Researcher: The target is the bacterial protein "Cytochrome c, mono-and diheme variants".

Target sequence: MSRRCLIVLAGVLATSASTAQVPSPLDPATVEAGRAIYGENCVACHGERGQGAENWRQPDENGNLPPPPHDASGHAWRHPDAVLYHMVLDGWRDPFNKMEDLTMPPFEGVLEPREIRAVLIYVKTLWTPEQRAAQAEESRDRPFPDEAHTPVGHGRP

Starting binder sequence: MTVEEIVLELMKEGEKRYNKAKELIKESKDDKEFLKKLLEFLKEDLKDYLSVGIRPEDIFLDGIYRYFPDSYEEFFKIIKEIEKE

Co-folded model of the target and the binder:
């Protein structure tokens, strides 16, 4: 556990409503796998640091929303694991815009379930501890699907 | 902007959604009842976006954050209250 953040231990055992919960450490091997996947598949749109496009909140001249941040400055941390997973798997088209352009491409058939989880675990390293704790709470009833937990080295293409 | 005004603006690009939102505003006594009925309508209207683990609330709140970020917390609180019922 030498490379893991051990922030969790003091707060997790308490049932007190006043005690801030600290999220469980992220597995370093999974983080590193996710970092590589992010570099190959996500950086072009979401930036090297997950910062997204500069004006990501405003539709461009064609009505398309630019790529949002994945880091602490955005809102990805407000979505539970299941939602984030399926946005990557299935892709995303803004249902509230008339434009038919795909704003987030699907990664089904490009990334395996465990790789989608890995890149999302890496993205969690870009959040504050408070954001991670809030997101973990939202994910309790909405986890990654079972197939995303395939052990490292077992996922055969 | 009010909850009602924000929803109408969010829905404005879809005639069916816009008209339904206007109808639900007239039928509802407060914002919670309005949003509860709206989410029921969106369950069918957004069914092509739904998958295991994605609910109409998730899609709706994502839209609120993308277009009306300053109002997100208000909508989030109301939706969490609806979920407790």
């Amino acid at each position: 556990m030498s490379r893991r953040c051990l922030i969790v231990l003091a707060g997790v055992l308490a049932t007190s409503a006043s005690t801030a919960q600290v999220p469980s450490p992220l597995d370093p091997a999974t983080v590193e796998a996710g970092r590589a996947i992010y570099g190959e598949n996500c950086v072009a749109c979401h930036g090297e640091r997950g910062q997204g496009a500069e004006n990501w909140r405003q539709p461009d001249e064609n009505g398309n929303l630019p790529p949002p941040p994945h880091d602490a400055s955005g809102h990805a941390w407000r979505h539970p694991d299941a939602v984030l997973y399926h946005m990557v798997l299935d892709g995303w088209r803004d249902p509230f815009n008339k434009m038919e352009d795909l704003t987030m491409p699907p990664f089904e058939g490009v990334l395996e379930p465990r790789e989608i989880r890995a890149v999302l675990i890496y993205v969690k390293t870009l959040w504050t501890p408070e954001q991670r704790a809030a997101q973990a709470e939202e994910s309790r009833d909405r986890p990654f699907p079972d197939e995303a937990h395939t052990p490292v080295g077992h996922g055969r293409p | 902007m009010t909850v009602e005004e924000i929803v109408l603006e969010l829905m404005k690009e879809g005639e069916k959604r816009y008209n339904k939102a206007k109808e639900l505003i007239k039928e509802s006594k407060d914002d919670k009842e309005f949003l509860k009925k709206l989410l029921e309508f969106l369950k069918e209207d957004l069914k092509d976006y739904l998958s295991v683990g994605i609910r109409p609330e998730d899609i709706f709140l994502d839209g609120i954050y993308r277009y009306f970020p300053d109002s997100y917390e208000e909508f989030f609180k109301i939706i969490k209250e609806i979920e407790k019922e």

Modeller: All structures and binding effects here are computed predictions, not laboratory measurements.

Researcher: Tell me if the binder edit Tyr67Arg compromises binding.

Modeller: It doesn't; it greatly strengthens predicted binding. In helix 4, tyrosine rests against target Leu65 and hydrogen-bonds to target Asp94. Arginine instead forms a salt bridge with that aspartate, and the charge pairing plausibly helps. This design becomes the incumbent, the one later edits build on.

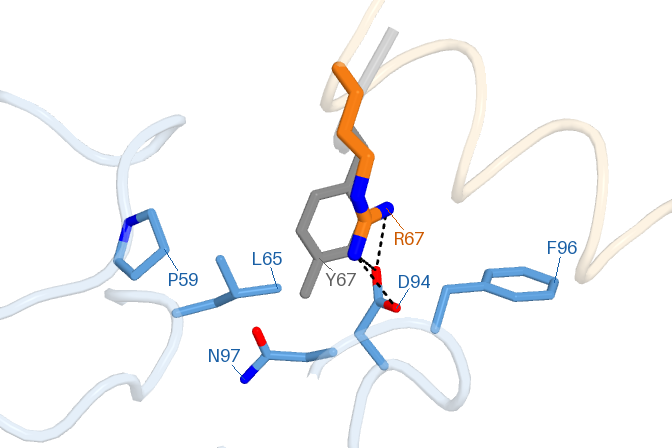
Tyr67Arg, with the old side chain gray, the new one orange, and target residues including Leu65 and Asp94 blue. Here and below, any dashes link polar atoms that lie close in one sampled model; the description keeps to bonds found in a majority of the models.

Researcher: Does Arg17Lys improve binding, or is it a liability?

Modeller: Neither; it's predicted to be about neutral. Lysine keeps this helix 2 position against target Phe96 but loses arginine's hydrogen bond to the target's Pro95 backbone, which appears dispensable. The incumbent stays.

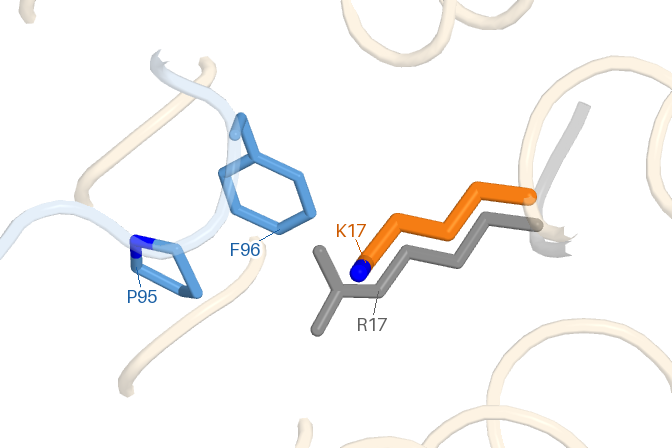
Arg17Lys beside target Pro95 and Phe96.

Researcher: For Arg67Lys, indicate the direction of any change in binding.

Modeller: Downward: modelled binding deteriorates sharply. The salt bridge to target Asp94 disappears, and lysine only grazes target Phe96. Positive charge alone seems insufficient without arginine's reach and branched hydrogen-bonding group. Arginine is kept.

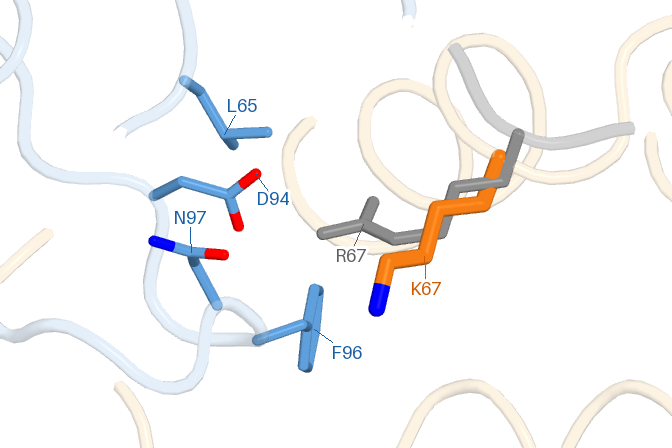
Arg67Lys near target Asp94 and Phe96.

Researcher: Tell me if Val7Thr compromises binding.

Modeller: It doesn't; predicted binding strengthens. Neither residue at this helix 1 position steadily touches the target, so direct contacts don't explain the gain. Elsewhere, binder Glu13 gains a salt bridge with target Lys98, possibly an indirect benefit. Thr7 joins the incumbent.

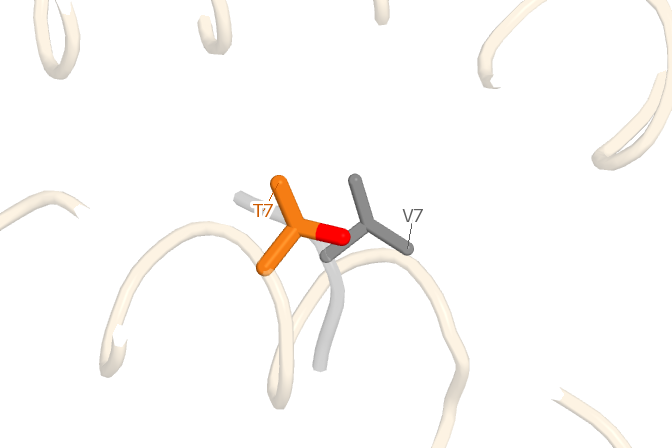
Val7Thr, with no target residue close enough to draw.

Researcher: Does Tyr49Glu improve binding, or is it a liability?

Modeller: Neither; computed binding is about the same. This helix 3 position still lies against target Trp92 and Pro95, while a hydrogen bond to the backbone of target Arg93 gives way to a salt bridge with that residue. The trade looks even, and tyrosine stays.

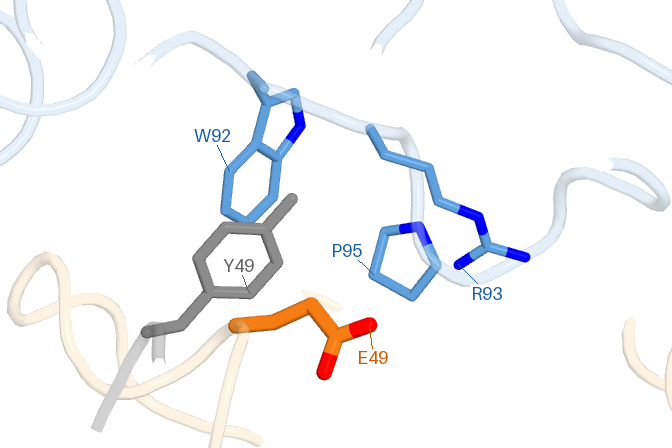
Tyr49Glu with target Trp92, Arg93 and Pro95.

Researcher: For Val52Lys with Arg67Tyr, which way does binding move?

Modeller: Steeply downward, in the prediction. In helix 3, valine's packing against target His86 becomes a glancing lysine contact with target His86 and Asp90. Binder Arg67 now sits against target Pro59, as does its replacement. This design can't apportion the loss, and both edits are dropped.

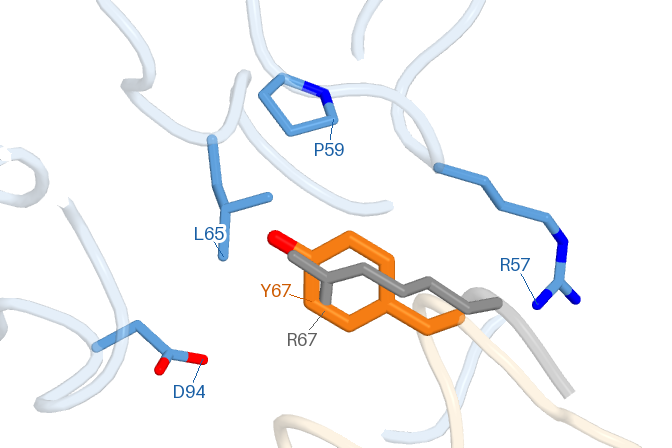
Arg67Tyr among target Arg57, Pro59, Leu65 and Asp94.

Researcher: Tell me if Glu13Lys with Arg66Asn compromises binding.

Modeller: Yes, predicted binding is severely compromised. Binder Arg66, in helix 4, hydrogen-bonds to the target backbone at Trp56 and Pro66 and packs broadly around them; the shorter asparagine retains only target Leu65. Binder loop residue 13 loses its salt bridge to target Lys98 and hydrogen-bonds to target Asn97 instead. Either loss could matter, and the incumbent stands.

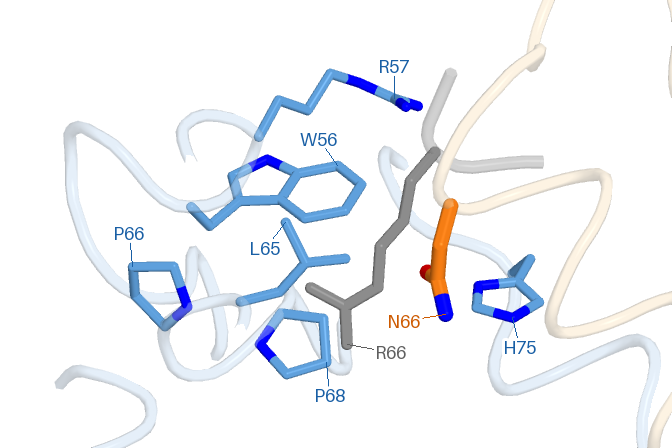
Arg66Asn with target Trp56, Arg57, Leu65 and Pro66.

Researcher: Does Gly14Ile with Ile59Met improve binding, or is it a liability?

Modeller: It's a predicted liability. Loop position 14 hardly reaches the target with either residue. In helix 4, methionine keeps isoleucine's contact with target Pro95 but swaps target Phe96 for Trp92. Altered packing or a stiffer loop could be responsible. Neither edit is kept.

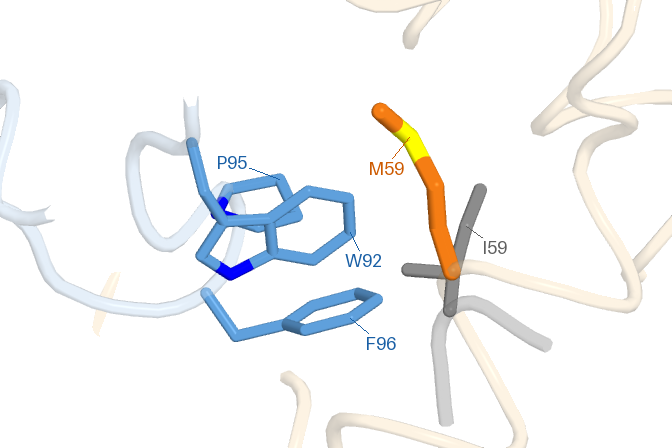
Ile59Met beside target Trp92, Pro95 and Phe96.

Researcher: For Arg17Val with Glu57Trp, indicate the direction of any change.

Modeller: Upward: modelled binding improves. Valine gives up arginine's hydrogen bonds to the target backbone at Phe96 and Asn97, while binder Gly14 gains a backbone-to-backbone bond with that Phe96. In helix 4, tryptophan makes no lasting contact, removing both glutamate's salt bridge to target Arg142 and its likely repulsion from target Glu138. Neither edit can be credited alone; both enter the incumbent.

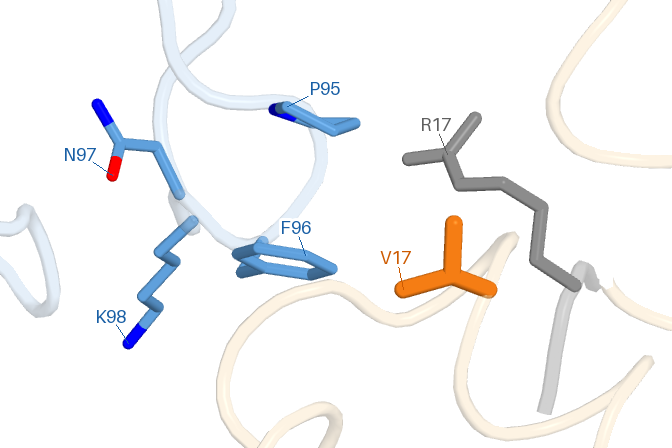
Arg17Val near target Pro95, Phe96 and Asn97.

Researcher: Tell me if Arg67Tyr alone compromises binding.

Modeller: Yes, the predicted loss is large. In this incumbent, arginine hydrogen-bonds to target Gln58 and the target's Arg57 backbone. Tyrosine only packs against target Pro59 and Leu65. Arginine's partners vary between models, so its advantage probably extends beyond any one salt bridge. It stays.

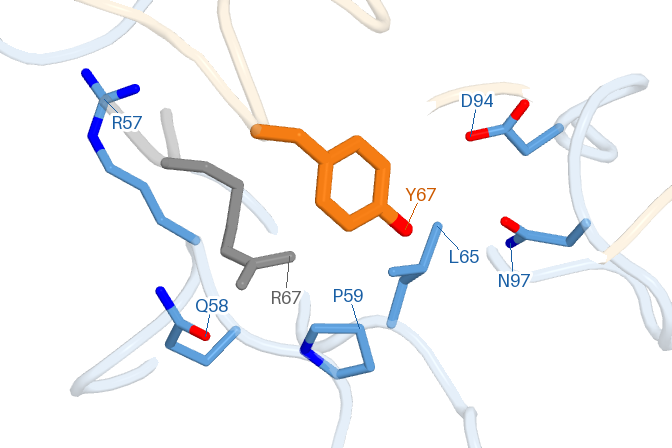
Arg67Tyr with target Arg57, Gln58, Pro59 and Leu65.

Researcher: Does Leu10Asn with Gly53Asp improve binding, or is it a liability?

Modeller: It's a serious liability in the model. In helix 1, polar asparagine largely loses leucine's contact with target Phe96. Aspartate keeps the loop glycine's backbone hydrogen bond to target Arg142 and meets target Ala82, but the binder shifts position. Lost hydrophobic packing or loop crowding might explain it. Both edits are discarded.

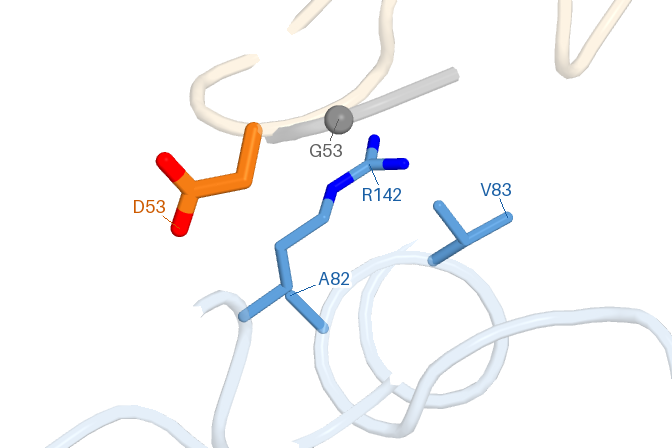
Gly53Asp beside target Ala82, Val83 and Arg142.

Researcher: For Glu13Tyr, which way does binding move?

Modeller: No real change is predicted. Tyrosine touches the same target residues as glutamate, Pro59, Gly63 and Lys98, suggesting that negative charge is optional here. The incumbent keeps glutamate.

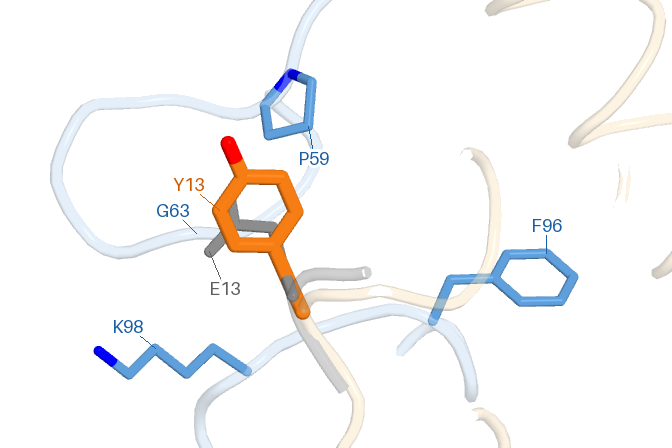
Glu13Tyr with target Pro59, Gly63 and Lys98.

Researcher: Tell me if Val52Lys alone compromises binding.

Modeller: Yes, computed binding is much weaker. Lysine retains the contact with target His86 and even adds a salt bridge to target Asp90, while binder Tyr65 loses its packing against target Ser73. Those contacts don't readily explain so large a drop; perhaps partly burying a charge is costly. Valine stays.

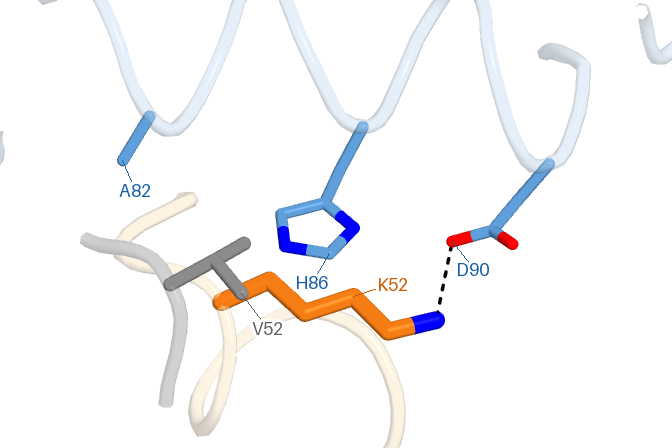
Val52Lys near target His86 and Asp90.

Researcher: Does Tyr49Leu improve binding, or is it a liability?

Modeller: Neither; it's expected to be roughly neutral. Leucine leans on target Trp92 as tyrosine does, so an aromatic ring seems unnecessary. The incumbent is unchanged.

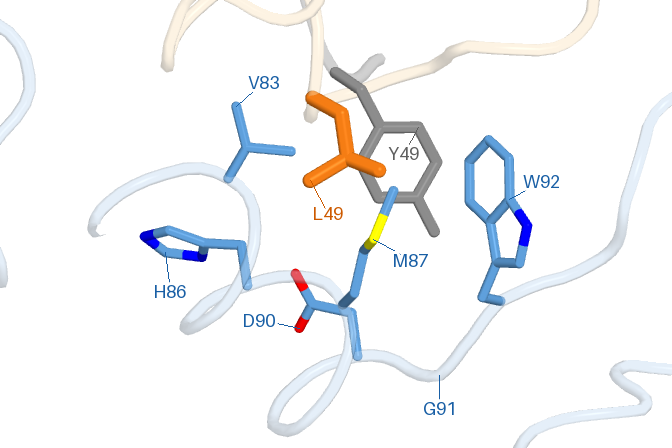
Tyr49Leu with target Met87, Asp90 and Trp92.

Researcher: For Leu10Ile with Leu61Phe, indicate the direction of any change.

Modeller: Downward: predicted binding falls a long way. Isoleucine keeps leucine's contact with target Phe96. In helix 4, binder Leu61 only skims target Arg78, and phenylalanine finds no steady partner. Those contacts don't explain the drop, though nearby binder Asp58 loses its salt bridge with target Arg78, which may contribute. Neither edit can be blamed alone, and neither is kept.

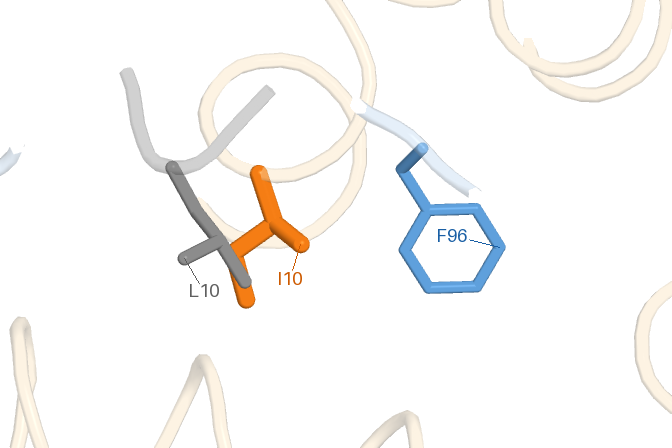
Leu10Ile beside target Phe96.

Researcher: Tell me if Gly53Lys compromises binding.

Modeller: Yes, predicted binding is far weaker. The backbone hydrogen bond to target Arg142 is lost, lysine merely brushes the surrounding surface, and binder Val52 comes away from target His86. Together with the aspartate design, this suggests the loop needs glycine's small size or backbone freedom. Glycine remains.

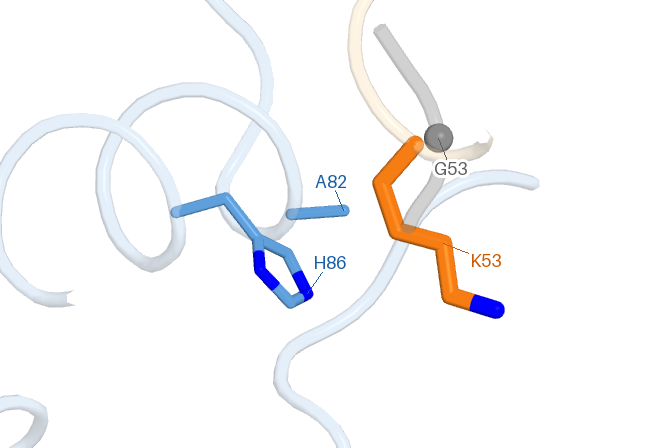
Gly53Lys near target Ala82 and His86, with the old binder laid onto the new pose.

Researcher: Does Arg55Phe improve binding, or is it a liability?

Modeller: It's a liability; modelled binding suffers heavily. This loop arginine forms a salt bridge with target Glu138, despite lying near the positive target Arg142. Phenylalanine packs against that target arginine but cannot pair with the glutamate, and the binder shifts. The bridge may help anchor it. The edit is dropped.

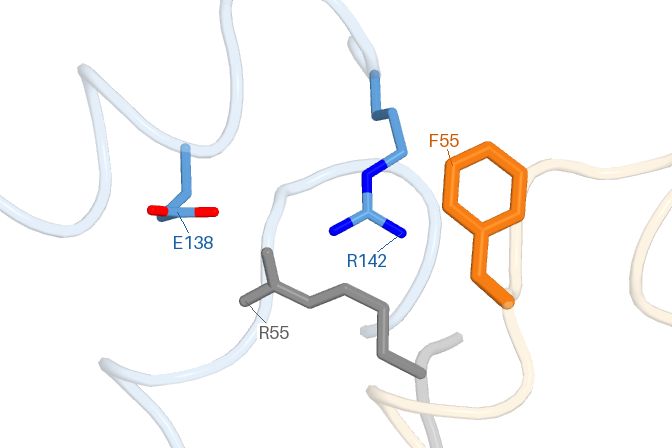
Arg55Phe beside target Glu138 and Arg142.

Researcher: For Tyr49Val, which way does binding move?

Modeller: Neither way; predicted binding holds about level. Valine loses the packing against target Trp92 and finds no steady replacement. With glutamate and leucine also tolerated, this position seems to contribute little. The incumbent stays.

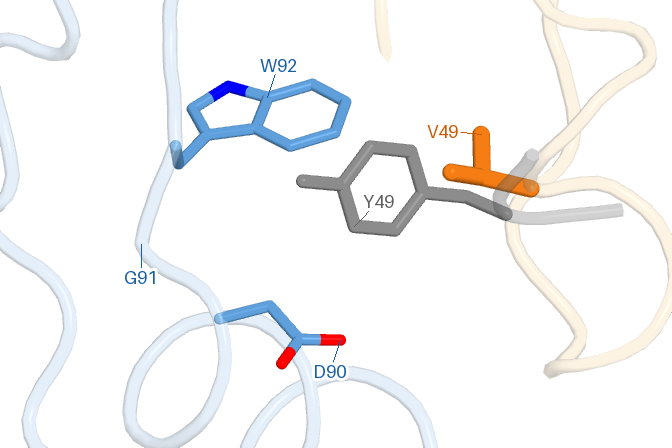
Tyr49Val near target Asp90, Gly91 and Trp92.

Researcher: Which design comes out best overall?

Modeller: The incumbent carrying Val7Thr, Arg17Val, Glu57Trp and Tyr67Arg. It is predicted to bind far better than the starting design, with a confidently modelled interface.

Its sequence: MTVEEITLELMKEGEKVYNKAKELIKESKDDKEFLKKLLEFLKEDLKDYLSVGIRPWDIFLDGIYRRFPDSYEEFFKIIKEIEKE

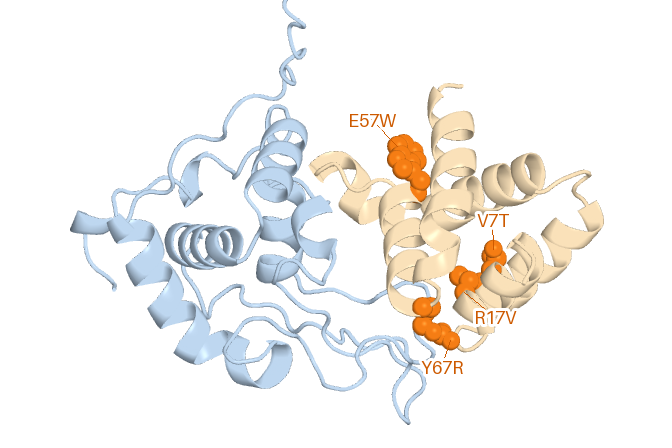
The final complex, with the target pale blue, the binder pale orange and side chains that differ from the start as orange spheres.

Researcher: What does this target want from a binder?

Modeller: The predictions favor hydrogen-bonding side chains along binder helix 4. Arg67 has the clearest support, reaching the target loop from Arg57 to Pro59. Binder Arg66 engages the target backbone nearby, though it is only edited in a pair. Binder Asp58, Asp62 and Tyr65 meet the target patch around His75 and Arg78, but no edit tests them.

They also favor hydrophobic side chains at binder Leu10, Met11 and Ile59 around target Phe96, though no single edit isolates these. Farther along the interface, they favor a compact binder Val52 against target His86, glycine at binder position 53, and binder Arg55 paired with target Glu138.

The changes they disfavor are lysine or tyrosine at binder position 67, lysine at 52 or 53, and phenylalanine at 55. Binder position 49 is permissive, 13 accepts tyrosine, and 17 needs no arginine. An added salt bridge alone does not assure better predicted binding.